Interviewer: The target is a bacterial DUF4399 domain-containing protein: MFMRRIILVASLGSISLASCGGEERGRTPASMSAGEHSGPPQVLIVEPADGDTVVGPAVTVRLQAHGLAIVPAGDTTPNSGHHHLFLDRDITPAGTPIPTEPGHIVHLGTGGDTYTFDSVAPGPHRLIAVVGDAVHVPLNPWVVDTVHFVVRAP

The starting minibinder is: QRYTLAQLEEAFERYMEGLGQEGHAAFLRWLRRELGEERARQFEVSFVLKYRAWRRQRRAAAQ

A model of the two together, with the target as the first chain:
Amino acid sequence: MFMRRIILVASLGSISLASCGGEERGRTPASMSAGEHSGPPQVLIVEPADGDTVVGPAVTVRLQAHGLAIVPAGDTTPNSGHHHLFLDRDITPAGTPIPTEPGHIVHLGTGGDTYTFDSVAPGPHRLIAVVGDAVHVPLNPWVVDTVHFVVRAP
Amino acid sequence: QRYTLAQLEEAFERYMEGLGQEGHAAFLRWLRRELGEERARQFEVSFVLKYRAWRRQRRAAAQ
């Protein structure tokens, strides 16, 4: 039924045809950000967004980084790192490798930018994303982002 | 589907009007579906930042 996607908030499919050829440069609009390697290093938690309520128990995290390259652990390329996540935990001290703690502190050591926590309790949570170097030490200065979200039961 | 930035911004605003704070997540799911994951990634950062600005304005107004 084609009307499912129209039902509520916006019949956004009906807007689709106003676009023209200018989008072949369809990269981030100038007001939105520099390209992935321009500007100061930055990480953003795209999902869950700050203030979200998500249906648990699984919580999928999506990240994006700018101003540096995201590479696998062990790669010493200048201006690069890989993602680390702290769910309901504080960032460990600067200058030391980030530990692992199942369900709470995770290394995205393959250079990925998506991770799912499988069993997150209902209630409020805090998530911190940190970029660490080849040996899991947080970059200096820190490249971090923090969101707070709520999990509700199915 | 091909969209201009202005059309995507209008879609975002309609999602926020219709669903409030939950509109952001719904907009991102729609965006990924309409453009595919790869192209949607090009816009996601901008809309995360727009959402955070929207949240800041609401928190400031509540004080």

Designer: All structures and binding outcomes here are computed, and none has experimental support.

Interviewer: Relative to the starting binder, does a mutant with tyrosine 3 to leucine, alanine 11 to phenylalanine, phenylalanine 47 to tryptophan and arginine 55 to tyrosine bind more tightly or loosely?

Designer: More loosely, by prediction, so the start remains the parent, the design each mutant is built from and compared with. Of these positions, only Arg55, on helix 3, steadily touches the target, forming a salt bridge and a backbone hydrogen bond with its Asp50. Tyrosine lacks the charge, which may matter, but the mutant cannot be placed reliably.

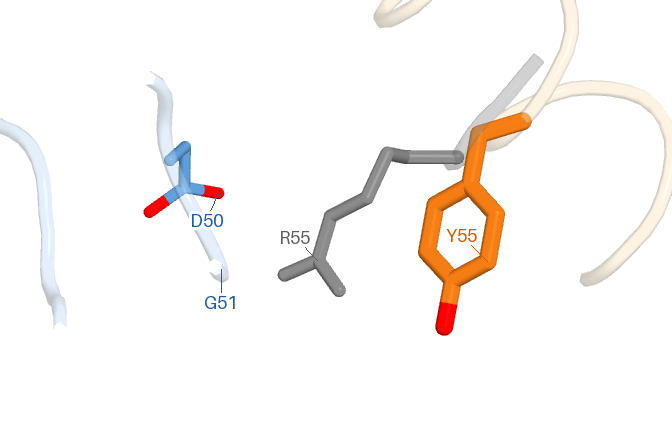
Arginine 55 to tyrosine, overlaid on the parent's pose near target Asp50 and Gly51, with the old side chain gray, the new orange and target residues blue. These views use one predicted model apiece and draw its polar contacts as dashes; the text follows the consensus of the predictions, so the two can differ.

Interviewer: Are glutamate 13 to aspartate and glycine 18 to alanine bad news for binding?

Designer: No, the prediction is good news, and this becomes the parent. The binder shifts, but neither helix 1 position keeps a target contact before or after. Alanine favors helices more than glycine does, so the benefit could be indirect.

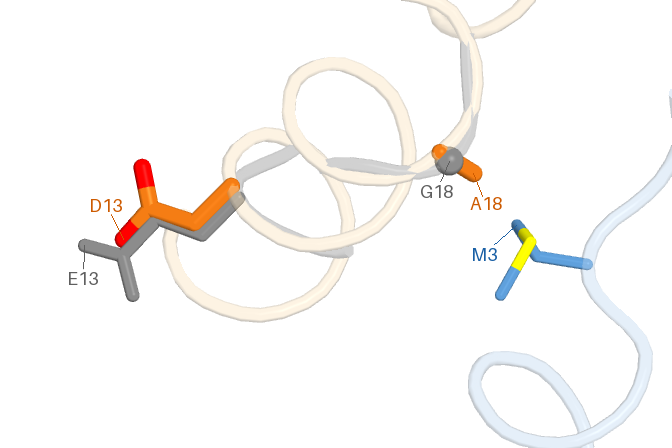
Glycine 18 to alanine and glutamate 13 to aspartate, with target Met3.

Interviewer: Tell me if leucine 28 to glutamine with glutamate 44 to isoleucine compromises binding.

Designer: Yes, predicted binding is badly compromised, with no dependable placement. In the parent, Leu28 on helix 2 grazes target Val46, while Glu44 on helix 3 rests against it and hydrogen-bonds to target Gln64. Isoleucine's side chain cannot make that bond.

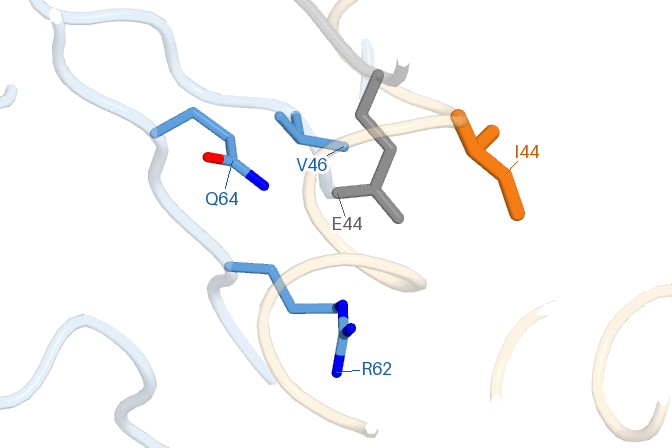
Glutamate 44 to isoleucine, overlaid near target Val46, Arg62 and Gln64.

Interviewer: Before I order alanine 25 to serine with glutamine 57 to glutamate, does the pair hurt binding?

Designer: No, it is predicted to help, and both carry forward. The binder shifts, and Ser25 on helix 2 hydrogen-bonds to target Asp52, where alanine had no lasting contact. Position 57 stays off the interface, so the new hydroxyl is the likelier contributor.

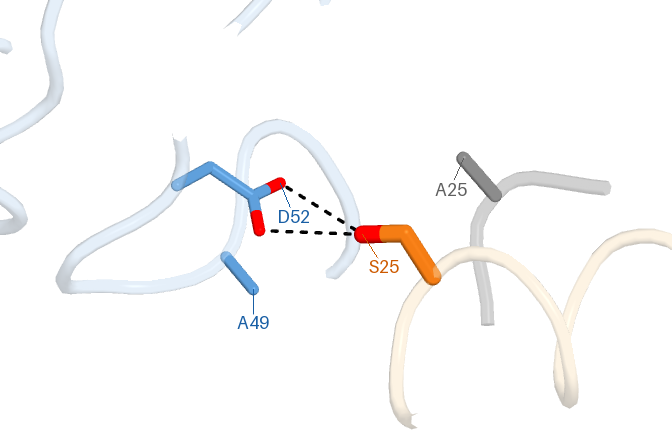
Alanine 25 to serine, near target Ala49 and Asp52.

Interviewer: Do tyrosine 3 to phenylalanine, glutamine 21 to glutamate, arginine 41 to alanine and valine 45 to alanine improve binding?

Designer: No, computed binding is far worse, and the position uncertain. The parent's loop residue Gln21 hydrogen-bonds to target Gly51. On helix 3, Arg41 pairs with target Asp113, and Val45 nestles against target Leu44, Gln64 and His66. The alanines remove charge and bulk, though no single replacement can be blamed.

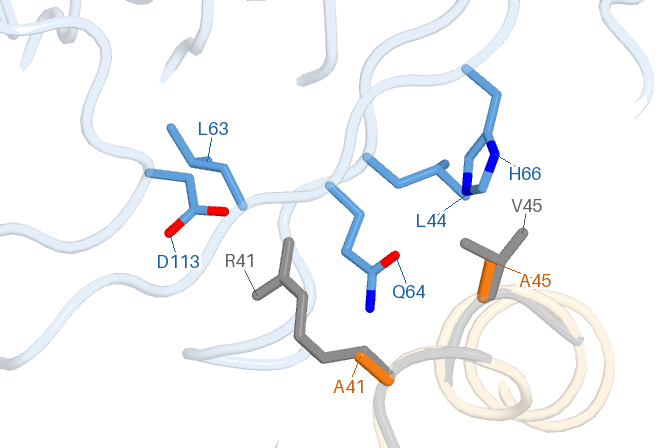
Valine 45 and arginine 41 to alanine, overlaid near target Leu44, Gln64, His66 and Asp113.

Interviewer: Is the mutant with tryptophan 30 to methionine and arginine 41 to glutamine tighter or looser than the parent?

Designer: Looser in the model, and differently docked. Position 30 trades target Ile6 for Leu17. Gln41 keeps the backbone hydrogen bond to target Gln64 but loses the packing there and the Asp113 salt bridge, which suggests arginine's length and charge are useful.

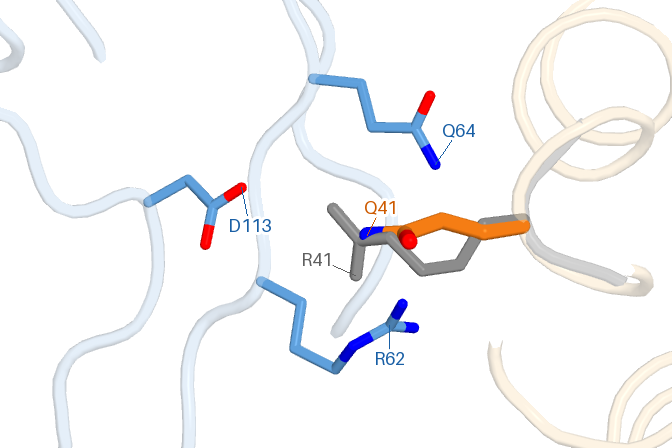
Arginine 41 to glutamine, near target Arg62, Gln64 and Asp113.

Interviewer: Would histidine 24 to glutamine with valine 45 to proline be bad news?

Designer: Yes, predicted binding falls. On helix 2, position 24 swaps contact with target Ala49 for a hydrogen bond to the Val46 backbone. Pro45 reaches target Gln64 but not Leu44 or His66, and proline may disturb the helix. As the binder shifts, its Gln21 also stops leaning on target Gly51.

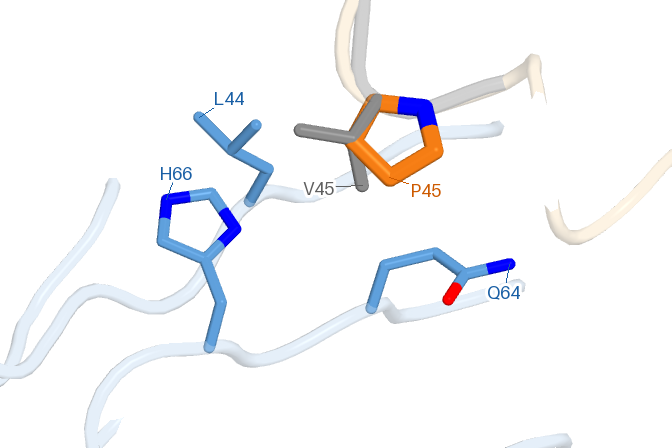
Valine 45 to proline, near target Leu44, Gln64 and His66.

Interviewer: Tell me whether glutamine 1 to serine with valine 48 to tryptophan compromises binding.

Designer: Severely, by prediction, and no trustworthy arrangement emerges. The parent's Gln1 only brushes target Leu12, whereas Val48 on helix 3 sits against target Val46. Tryptophan is probably too bulky there.

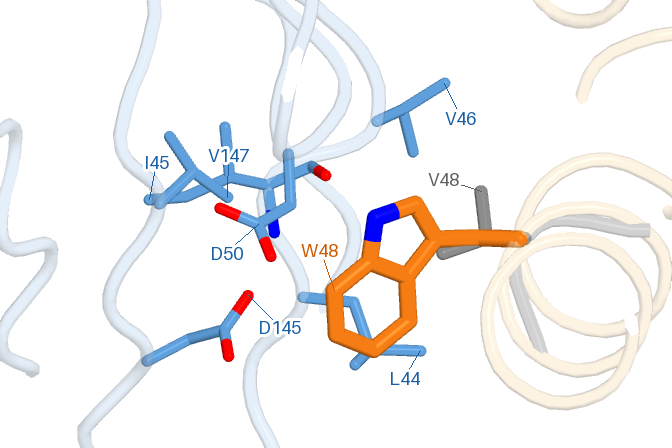
Valine 48 to tryptophan, overlaid near target Leu44, Ile45 and Val46.

Interviewer: Before I order glutamate 34 to leucine with arginine 52 to phenylalanine, do they hurt?

Designer: Yes, modelled binding suffers greatly, and the docking is unresolved. Glu34 has no regular partner on the target, but Arg52 on helix 3 bridges to target Asp145 and hydrogen-bonds to the Ile45 backbone. A phenyl ring can do neither, making it the likelier cause.

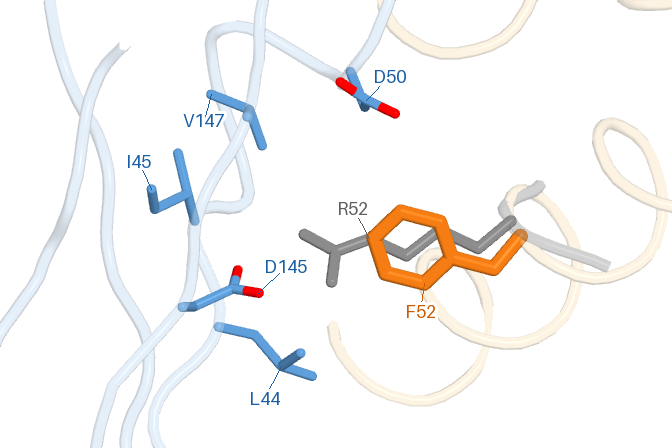
Arginine 52 to phenylalanine, overlaid near target Ile45 and Asp145.

Interviewer: Do arginine 14 to leucine and glutamate 37 to serine make it bind better?

Designer: No, predicted binding stays about the same, so the parent stands. With a shift in position, Leu14 on helix 1 picks up target Met3, while Ser37 on helix 3 gives up the salt bridge to target Arg62. Either that bridge matters little or the changes offset each other.

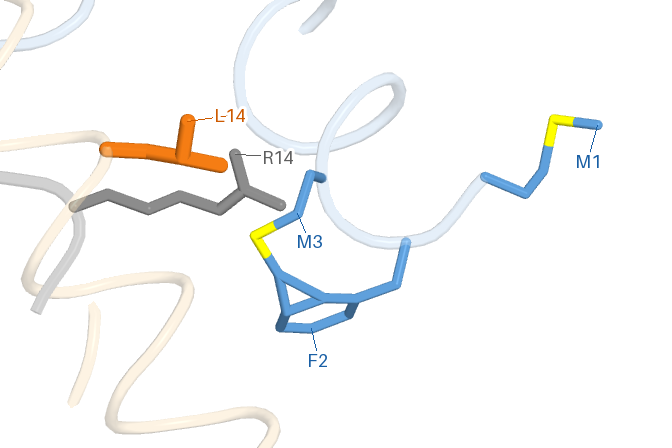
Arginine 14 to leucine, near target Met1, Phe2 and Met3.

Interviewer: Tighter or looser with glutamine 42 to glutamate, serine 46 to tyrosine, valine 48 to leucine and tyrosine 51 to valine?

Designer: Much tighter, by prediction, and all four helix 3 replacements enter the parent. The binder docks differently. Leu48 covers target Leu44, Val46 and Ala49, where valine reached only Val46. Tyr46 gains contact with target Pro29, and Glu42 skims Pro29 and Ala30. Val51 loses tyrosine's hydrogen bond to the target Asp50 backbone and only grazes Ala49. Broader nonpolar packing plausibly explains the gain, but no replacement is isolated.

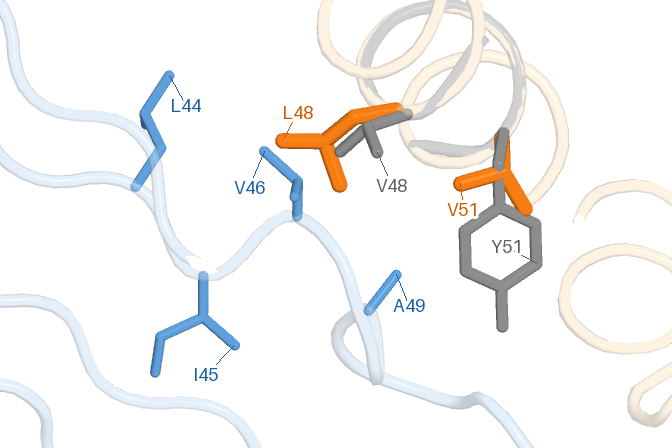
Valine 48 to leucine and tyrosine 51 to valine, near target Leu44, Val46 and Ala49.

Interviewer: Is leucine 28 to phenylalanine with valine 45 to isoleucine bad news?

Designer: Yes, the computed loss is large, with no reliable fit. The parent's Leu28 now lies against target Glu47, and Val45 against target Leu44 and Gln64. Both replacements add bulk, so crowding is possible.

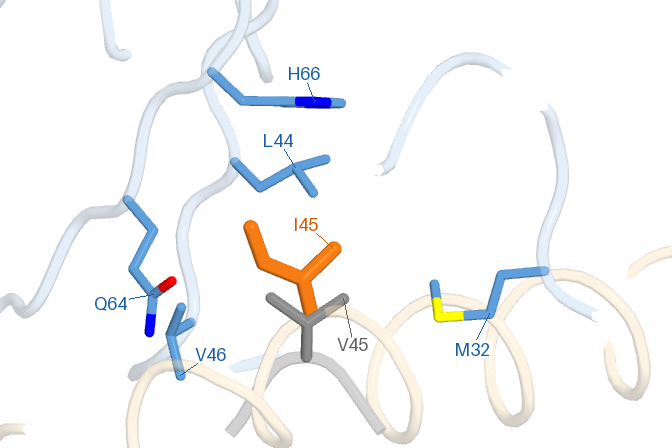
Valine 45 to isoleucine, near target Leu44, Gln64 and His66.

Interviewer: Tell me if glutamine 21 to histidine with glutamate 37 to aspartate compromises binding.

Designer: No, predicted binding is intact, and the parent stays. Position 21 now hydrogen-bonds to target Thr53 backbone to backbone, which histidine preserves. The shorter Asp37 loses target Arg62, while a shift brings binder Arg39 against target Glu24. Again, that salt bridge looks expendable.

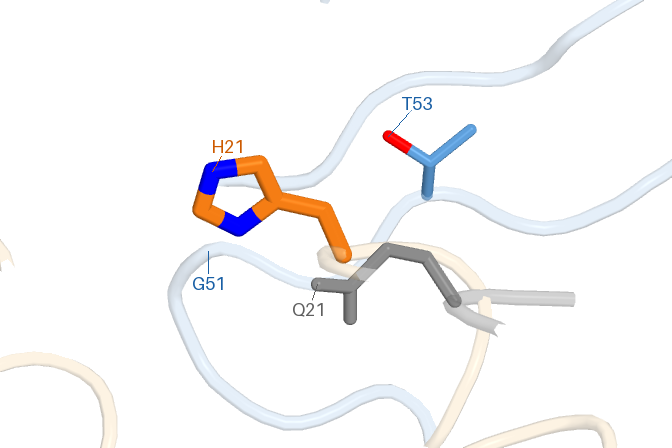
Glutamine 21 to histidine, near target Gly51 and Thr53.

Interviewer: Before ordering arginine 32 to glutamate with glutamate 44 to isoleucine, should I expect harm?

Designer: Yes, a steep predicted drop, with the placement in doubt. Arg32 on helix 2 pairs with target Glu47, despite lying against the like-charged target Arg62. Glutamate could repel Glu47, and Ile44 again cannot offer the hydrogen bond to target Gln64.

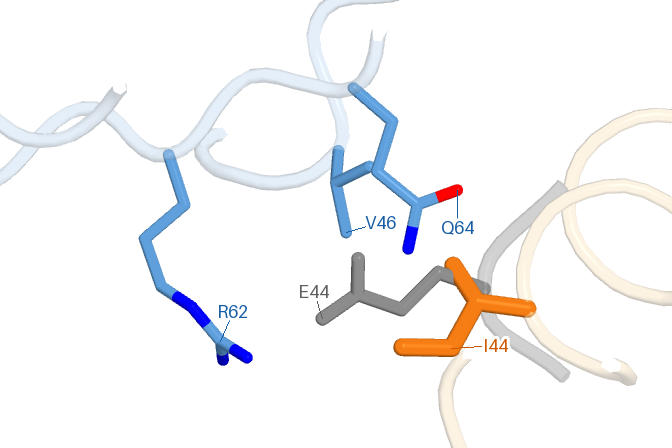
Glutamate 44 to isoleucine, near target Val46, Arg62 and Gln64.

Interviewer: Do glutamate 22 to alanine and glutamate 37 to serine improve binding?

Designer: No, it is predicted to be far worse. Ala22 on helix 2 still touches target Thr53 but loses glutamate's salt bridge to target Arg152. Ser37 drops its bridge too, and the shifted binder's Leu48 leaves target Leu44. Since Ser37 was tolerated in an earlier background, I suspect position 22.

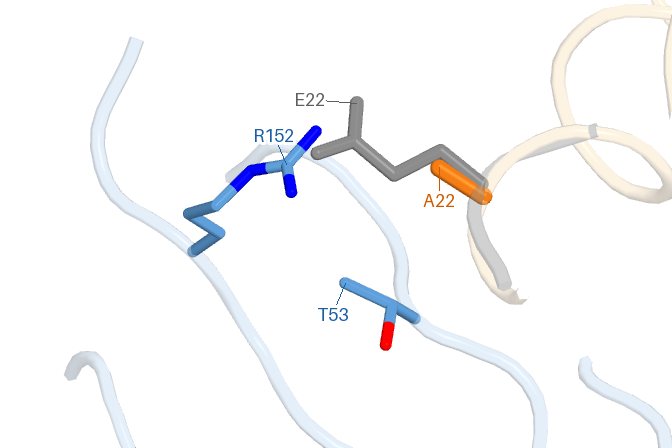
Glutamate 22 to alanine, near target Thr53 and Arg152.

Interviewer: Is glutamine 21 to asparagine with arginine 32 to leucine tighter or looser?

Designer: Far looser in the prediction, and the binder finds no convincing position. Asparagine could in principle keep the backbone bond to target Thr53, but leucine cannot pair with target Glu47. Both Arg32 replacements remove the positive charge, which hints that it matters.

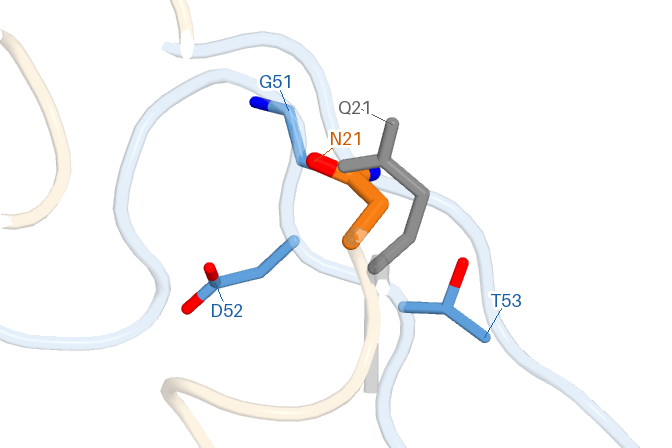
Glutamine 21 to asparagine, overlaid near target Gly51, Asp52 and Thr53.

Interviewer: Are histidine 24 to tyrosine and phenylalanine 43 to valine bad news?

Designer: Yes, modelled binding falls sharply. His24 hydrogen-bonds to target Asp52 in this parent, whereas tyrosine contacts target Ala49 and the Val46 backbone. On helix 3, Phe43 rests on target Pro29, but valine merely brushes target Ile15. The binder shifts, and its Arg55 loses a hydrogen bond to target Gly51. Any of these losses could contribute.

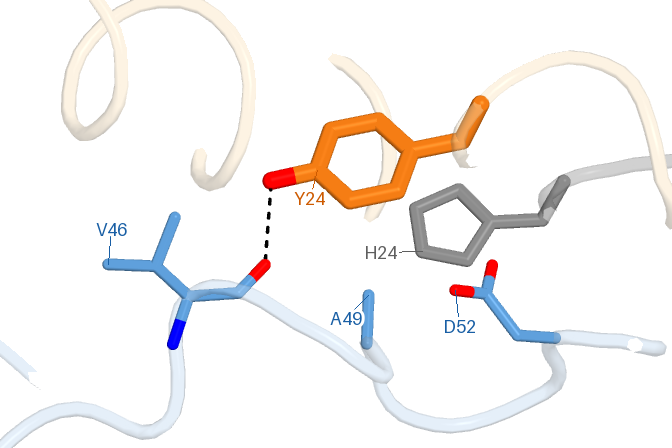
Histidine 24 to tyrosine, near target Val46, Ala49 and Asp52.

Interviewer: Tell me whether glutamine 21 to methionine with valine 45 to glutamate compromises binding.

Designer: Heavily, by prediction, leaving the arrangement uncertain. Methionine retains the backbone that meets target Thr53, but Glu45 would put a charge against the nonpolar target Leu44, which seems the greater problem.

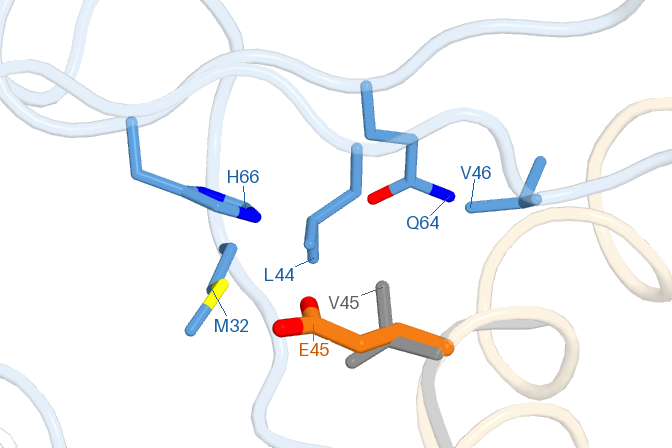
Valine 45 to glutamate, overlaid near target Leu44, Gln64 and His66.

Interviewer: Which design comes out best?

Designer: The current parent, with Asp13, Ala18, Ser25, Glu42, Tyr46, Leu48, Val51 and Glu57. It has a confidently modelled interface and is predicted to bind far better than the start: QRYTLAQLEEAFDRYMEALGQEGHSAFLRWLRRELGEERAREFEVYFLLKVRAWRRERRAAAQ

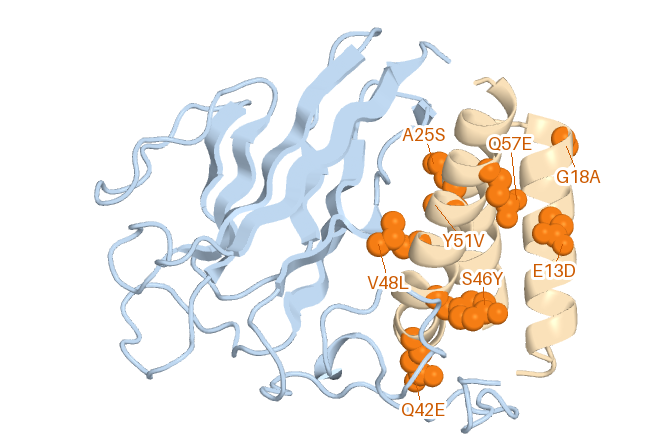
The final complex, with the target pale blue, the binder pale orange and side chains that differ from the start as orange spheres.

Interviewer: What does this target want from a binder?

Designer: The predictions favor moderately sized nonpolar side chains against the target's Leu44, Val46 and Ala49, supplied by binder Val45 and Leu48, with aromatic Phe43 and Tyr46 on the target's Pro29. Around these, they favor complementary charges: binder arginines 32, 41, 52 and 55 facing target Glu47, Asp113, Asp145 and Asp52 respectively, and binder Glu22 facing target Arg152. Binder His24 and Glu44 add hydrogen bonds to target Asp52 and Gln64, while the salt bridge from binder Glu37 seems optional.

They disfavor removing those other charges, tryptophan at 48, and replacing Leu28, Glu44 or Val45 with the residues tried. Every mutant combines replacements, so these preferences for individual positions remain inferences.